Reshaping a minibinder against an archaeal ASCH domain protein

An arginine on one of the target's helices stands out at this site, offering a binder both a positive charge to pair with and a long side chain to lean against. The target is an ASCH domain-containing protein from a Thermoprotei archaeon, possibly just one domain of it, and the binder is a helical miniprotein of 63 residues. All structures and outcomes here are computational predictions, and none comes from an experiment.

Target sequence: MSQSRYEQYMEIRFKRKYLDLIADGIKSTTIRRGRRKIFSKYMRIFGGNSLFAEAEVRKISYKRVYQLSLNDAIKDGFLSIDELLEELKEIYPSLSSSDWITIIEFKILNLFCRNISVEVKYKDLSSKDIALLALKYDLVRGRGAEILRLVIEKGSIWQATVTTGRASSRFLIRKVVLDALHKLKENNII

Starting binder sequence: MSIKELVRQIEENTDNPRAREAALVAAEQGRKELLADLLYAVQTFTEEELNEFVRLVEMDLAQ

Predicted starting complex, target first:
């Protein structure tokens, strides 16, 4: 029996709403019907025909549908098991509680979208520019200042968010940058 | 600042029951940075913003 000498990427396409969840770090799994043998170490994630991300396959799990937990649903981008089941039944209308499923957990290695939808922009100022100015004029202190320094170091709200490993961080970091922008405007600096 | 002091500070800065429960769960998990972020949120966010942030925190804690 011969074995392939070449490492392969599996290709996966997602609807736009799931690509946003993947980019935000909220969705870190994908679920397929059946007991699927996954030989690929890496994934190429597409939105339509556009390469969105490259990821590393981290864990392959097999469960019956009835064994799905709340944690499984949250990792797949849902707030409840019922929401996950509704989506799975839309994809697989004949799915039953006794069916096998394969859960593929992945970690994003490279994100190729230049998605600035989460970024704050004002005139020609980026999120990083806003953070730099707010700190230069000592308008933000304490925890807020620490967050702005992370945005500066990483170059964007999104990159700062990814560094924290927490989905909730996107909302917080964006809010800190927005508050900084408001302070700059209130003080007539910009 | 210690985990105990962060929880005390959160409890002093909000009556929001979901935020207070999230702080206790985060403390049990040893999630100091999440507690620091939650304290910032209770001090600076409107109630609507705090509710939205806490919902996301609850998702993080459930993992």
């Amino acid at each position: 029996m011969s074995q392939s000498r070449y490492e392969q990427y599996m290709e996966i396409r997602f609807k736009r709403k799931y690509l946003d969840l993947i980019a935000d770090g909220i969705k870190s799994t994908t679920i397929r019907r059946g007991r699927r043998k996954i030989f690929s170490k890496y994934m190429r994630i597409f939105g339509g025909n556009s390469l969105f991300a490259e990821a590393e396959v981290r864990k392959i799990s097999y469960k019956r549908v009835y064994q799905l937990s709340l944690n499984d649903a949250i990792k797949d981008g849902f707030l409840s098991i019922d929401e996950l089941l509704e989506e799975l039944k839309e994809i697989y209308p004949s799915l039953s509680s006794s069916d096998w499923i394969t859960i593929i957990e992945f970690k994003i290695l490279n994100l190729f979208c230049r998605n600035i939808s989460v970024e704050v922009k004002y005139k020609d100022l980026s999120s990083k520019d806003i953070a730099l100015l707010a700190l230069k004029y000592d308008l933000v202190r304490g925890r807020g200042a620490e967050i702005l320094r992370l945005v500066i170091e990483k170059g964007s709200i999104w990159q700062a968010t990814v560094t924290t490993g927490r989905a909730s961080s996107r909302f917080l970091i964006r809010k800190v940058v927005l508050d900084a922008l408001h302070k700059l405007k209130e003080n007539n600096i910009i | 600042m210690s985990i105990k002091e962060l929880v005390r500070q959160i409890e002093e800065n909000t009556d929001n029951p979901r935020a207070r429960e999230a702080a206790l769960v985060a403390a049990e998990q040893g999630r100091k940075e999440l507690l620091a972020d939650l304290l910032y949120a209770v001090q600076t966010f409107t109630e609507e913003e705090l509710n939205e942030f806490v919902r996301l925190v609850e998702m993080d804690l459930a993992q």

That arginine is the target's Arg143. The binder's third helix meets it with Glu33, Ala36, Asp37 and Tyr40, and also reaches the target's Arg166. The binder's fourth helix runs along the target's Ala167, Ser168, Phe171 and Lys175. Each candidate is made from the best design so far and compared with it, beginning with the starting binder.

The first candidate, Tyr40Leu, is flagged as probably far looser than the starting design. The binder's Tyr40, on the third helix, rests against the target's Arg143, Gly144 and Val176. With leucine there, no reliable complex emerges. Glycine has no side chain and leaves room for a broad ring to lie close, so a shorter, branched leucine may be unable to cover the same surface.

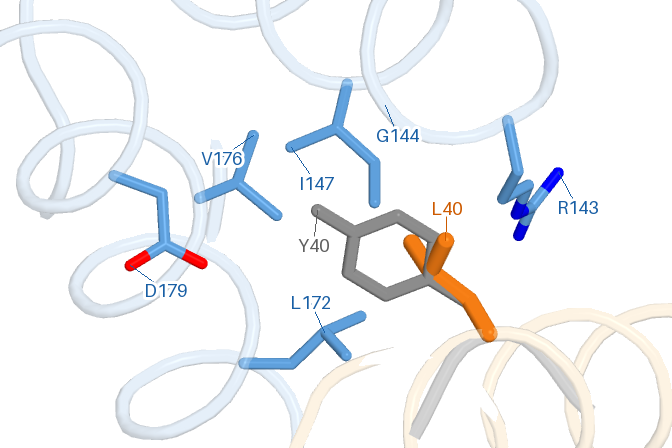
Tyr40Leu near the target's Arg143, Gly144 and Val176, with the old side chain in gray, the new one in orange and target residues in blue. In every panel, a dashed line is a polar contact in that particular model; the discussion ignores those that don't recur across predictions.

The Asp60Ala variant, modelled with the target, seems a much weaker binder. Near the end of the binder's fourth helix, Asp60 hydrogen bonds to the backbone of the target's Ala167 and Ser168, and to the serine side chain. A carboxylate is a good acceptor for exposed backbone NH groups. Alanine's methyl group offers nothing comparable, which may be why this variant has no well-defined placement.

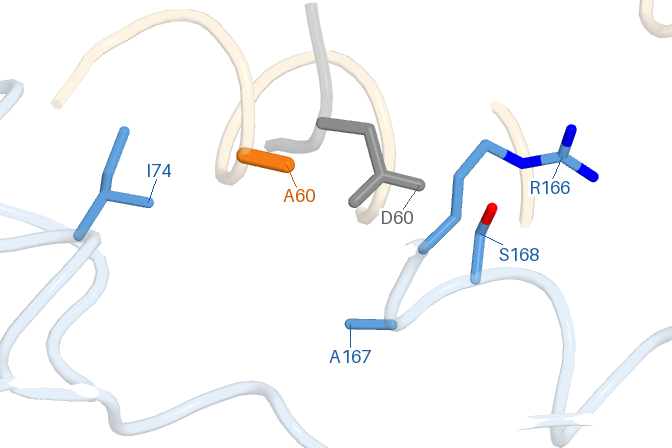
Asp60Ala beside the target's Arg166, Ala167 and Ser168.

With Glu33Ala in place, the binder appears to fall far short of the starting design. Its Glu33, on the third helix, forms a salt bridge with the target's Arg143, and the alanine variant cannot be positioned with any certainty. The binder's Asp37 pairs with the same arginine, but apparently cannot make up for the missing charge.

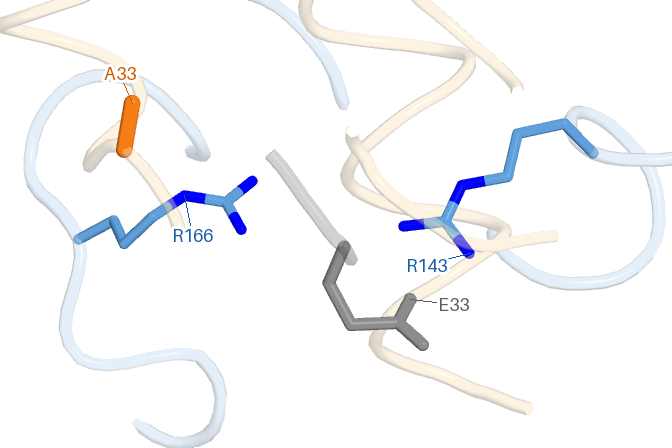
Glu33Ala with the target's Arg143 and Arg166.

Tyr40Asp yields a binder predicted to grip the target far less firmly. An acid near the target's Arg143 might look attractive, but it removes the ring that covers Gly144 and Val176, and the model finds no convincing complex. Aspartate is probably too small, and its charge is costly to shield from water on a partly nonpolar surface.

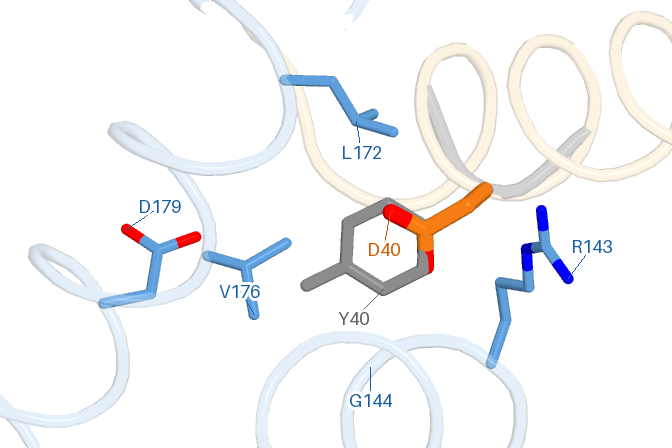
Tyr40Asp near the target's Arg143, Gly144 and Val176.

The predicted effect of Glu52Gln on binding is positive. Position 52, on the binder's fourth helix, lies against the target's Phe171 both before and after. A neutral amide could be more comfortable than a carboxylate beside an aromatic ring, though the unchanged contact does not explain the gain. This candidate becomes the best design so far.

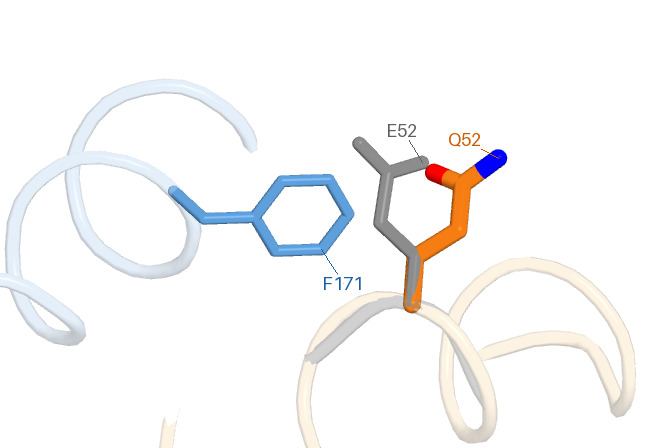
Glu52Gln beside the target's Phe171.

If the binder also takes Glu49Asp, its complex is expected to form more readily. Glu49, on the fourth helix, lies along the target's Lys175 and forms a salt bridge with it. Aspartate keeps these interactions and also touches the target's Phe171. Shorter by one methylene, it may hold the same charge in a snugger arrangement. The replacement is carried forward alongside Gln52.

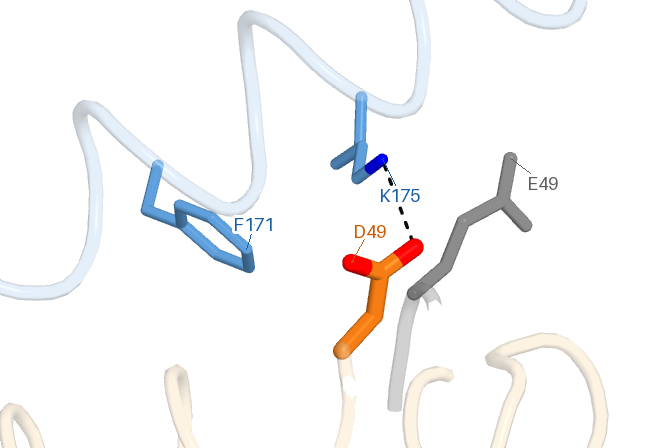
Glu49Asp with the target's Phe171 and Lys175.

Glu21Arg/Glu28Ala/Asp49Glu is flagged as probably indistinguishable from the best design so far. Positions 21 and 28, on the binder's second helix, make no lasting contact with the target in either form. Glutamate at 49 keeps the salt bridge to the target's Lys175 but gives up Phe171. The other replacements might offset that loss, but their effects cannot be separated here, and none is kept.

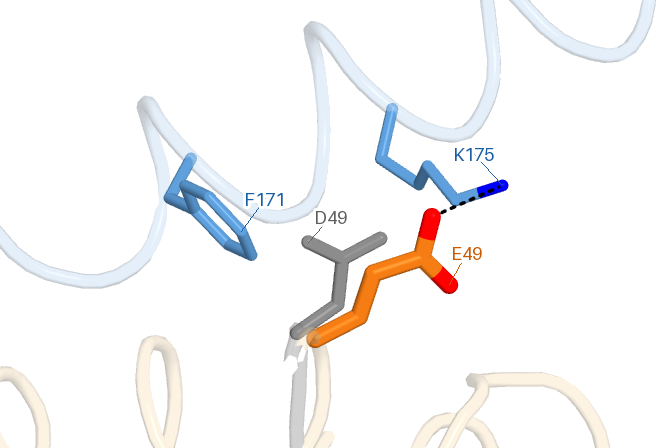
Asp49Glu, one of this candidate's replacements, with the target's Phe171 and Lys175.

Modelled with the target, the Glu11Ala variant seems a far weaker binder. Glu11 sits on the binder's first helix and has no stable contact with the target, yet the variant gives no trustworthy complex. The contacts do not account for this result, and the best design so far stands.

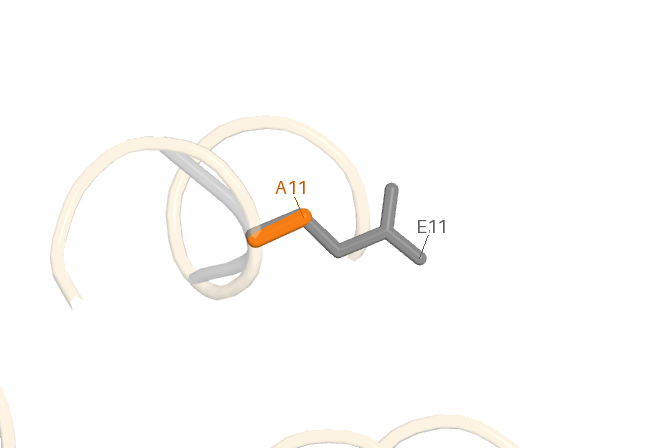
Glu11Ala on the binder, with no target residue close enough to be drawn.

With Ser2Thr/Glu11Ala/Glu28Ala in place, the binder appears to outbind the best design so far. None of these positions, in the opening loop and the first and second helices, touches the target consistently before or after, but the binder settles into a shifted pose. The cause is presumably indirect and cannot be assigned to any one replacement. Since Glu11Ala fares so poorly alone, its effect seems to depend on the surrounding sequence. All three are carried forward.

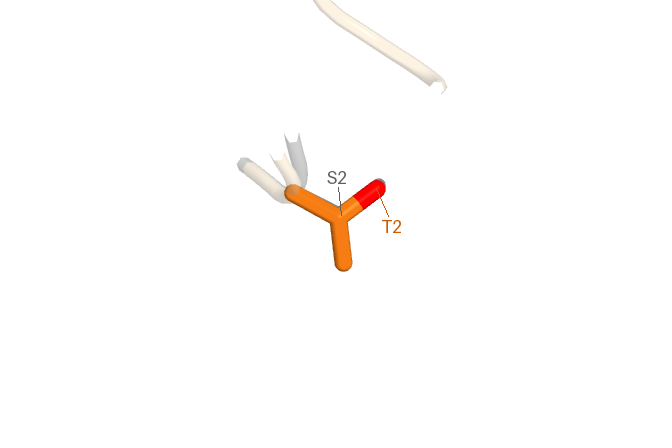
Ser2Thr, one of this candidate's replacements, with no target residue close enough to be drawn.

Glu33Ala/Asp49Pro/Leu56Gln yields a binder whose computed grip is much less firm, with no dependable placement on the target. In the best design so far, Glu33 holds the target's Arg143 through a salt bridge and a backbone hydrogen bond, Asp49 meets Phe171 and Lys175, and Leu56 lies against Ser168 and Phe171. The candidate removes both acids, puts a potentially disruptive proline in the fourth helix and makes a nonpolar side chain polar. Glu33Ala is already damaging in the starting design, so the share of the other replacements is unknown.

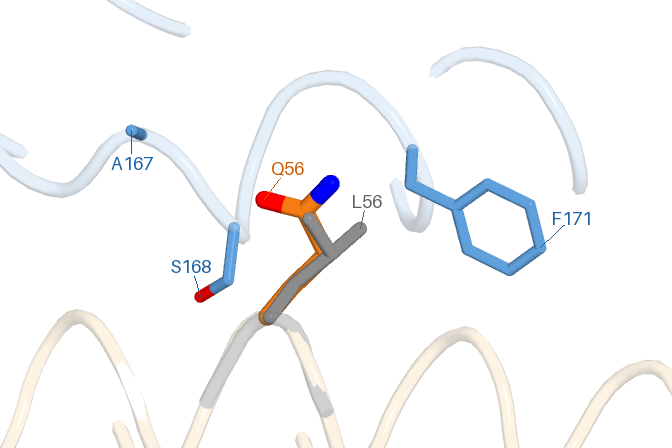
Leu56Gln, one of this candidate's replacements, near the target's Ala167, Ser168 and Phe171.

The modelled effect of Glu33Tyr on binding is strongly negative. An aromatic ring can stack against arginine, but trading the binder's salt bridge to the target's Arg143 for that possibility leaves no credible complex. With a small and a large neutral side chain both faring badly, negative charge is probably what this position needs.

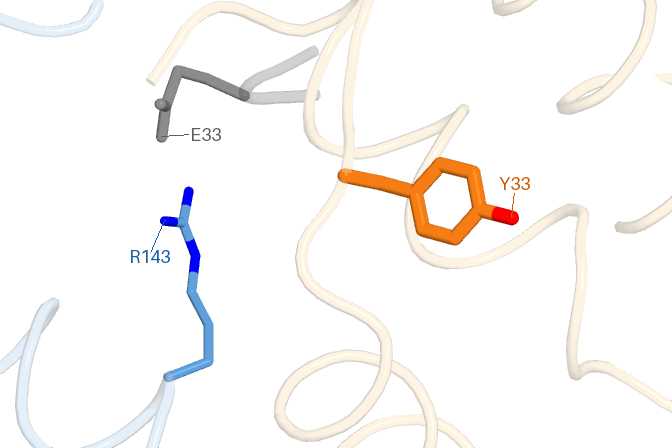
Glu33Tyr beside the target's Arg143.

If the binder undergoes Asp49Glu alone, its complex is predicted to form far less readily. The longer acid still pairs with the target's Lys175, but it loses Phe171 and the pose shifts. This agrees with the earlier gain from aspartate. However, the same reversal comes at no net cost when combined with Glu21Arg/Glu28Ala in an earlier design, so the size of the penalty probably depends on context. Asp49 stays.

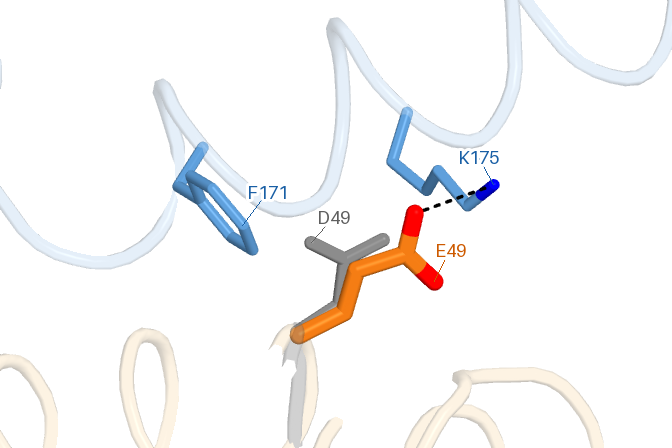
Asp49Glu with the target's Phe171 and Lys175.

Gln52Glu is flagged as probably about as tight as the best design so far. Either side chain at the binder's position 52 rests on the target's Phe171. The earlier advantage of glutamine does not reappear in this sequence, which argues against a firm need for a neutral residue here. With nothing gained, Gln52 is retained.

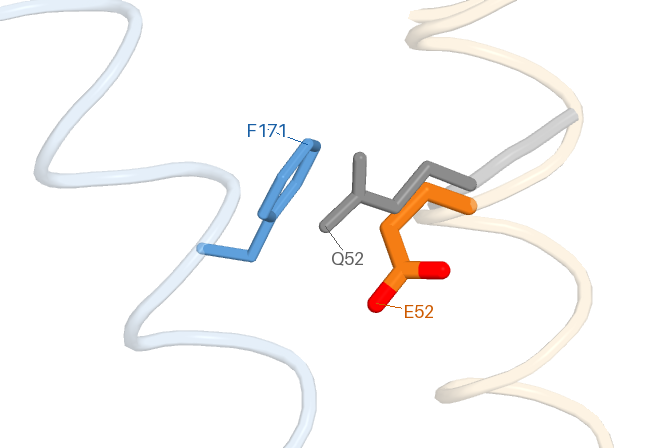
Gln52Glu beside the target's Phe171.

In its modelled complex, the Asp60Asn variant looks like a much weaker binder. The binder's Asp60 now leans on the target's Arg166 and Ser168 while hydrogen bonding to the Ala167 and Ser168 backbone and the serine side chain. Asparagine only grazes Arg166, and the pose moves. It is nearly the same size as aspartate, but lacks the charge and swaps an accepting oxygen for a donating NH2. Together with the alanine result, this suggests that the carboxylate itself matters.

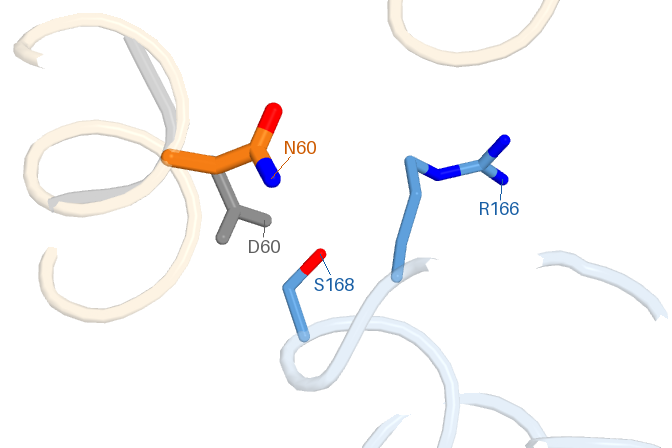
Asp60Asn near the target's Arg166 and Ser168.

With Tyr40Gln in place, the binder appears to bind far more weakly than the best design so far. The ring's contacts with the target's Arg143, Gly144 and Val176 give way to a complex too uncertain to interpret. Nonpolar leucine, charged aspartate and polar glutamine all fare poorly here, so the likeliest common cause is the loss of a large, flat side chain.

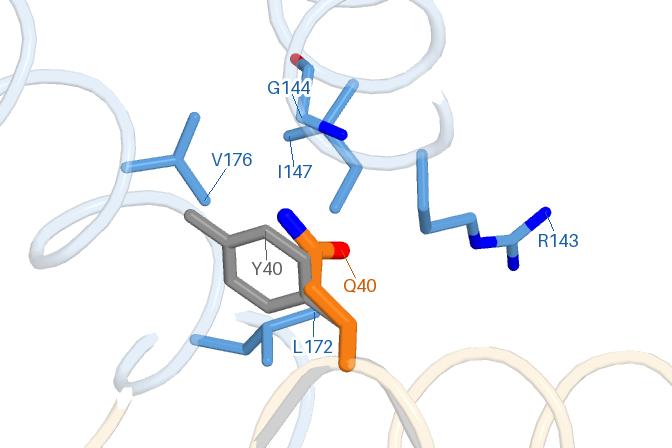
Tyr40Gln near the target's Arg143, Gly144 and Val176.

Ala11Leu/Gln29Arg/Leu56Glu yields a binder expected to hold the target less firmly. Positions 11 and 29 have no persistent target contact before or after. At 56, glutamate still touches the target's Ser168 but no longer reaches Phe171. Elsewhere, the binder's Leu34 loses the target's Arg166, and Asp60 loses its hydrogen bond to the Ala167 backbone. Putting a charge where leucine covers an aromatic ring is a plausible cause, although this candidate does not isolate it.

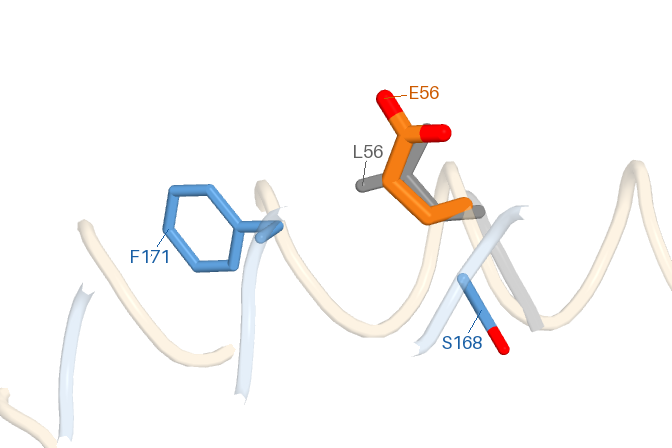
Leu56Glu, one of this candidate's replacements, with the target's Ser168 and Phe171.

The best design overall carries Ser2Thr/Glu11Ala/Glu28Ala/Glu49Asp/Glu52Gln. It is predicted to bind far better than the starting design, and its interface is modelled with confidence.

Final binder sequence: MTIKELVRQIAENTDNPRAREAALVAAAQGRKELLADLLYAVQTFTEEDLNQFVRLVEMDLAQ

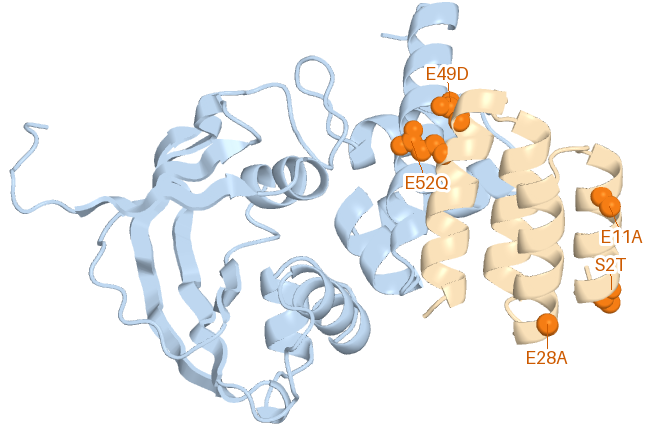
The whole final complex, with the target in pale blue, the binder in pale orange and the side chains that differ from the start as orange spheres.

The predictions favor a binder that meets this target's positive charges with acids and covers the surface between them with large nonpolar side chains. Three binder positions tolerate none of the replacements tried: glutamate at 33 against the target's Arg143, tyrosine at 40 over Arg143, Gly144 and Val176, and aspartate at 60 against Ala167 and Ser168. At 49 the favored acid is aspartate, which touches the target's Phe171 while pairing with Lys175. Position 52 accepts glutamine or glutamate, and leucine seems the safer choice at 56, though it is only ever replaced in combination.

The binder's Asp37 also bridges the target's Arg143 and Arg166, while its Phe45 and Phe53 cover Phe171 and Leu172, but these positions remain untested. So does the binder's Arg31, which sits close to the like charge of the target's Arg166. The predictions argue against neutralizing 33 or 60, giving up the ring at 40, or assuming that a replacement away from the interface is harmless.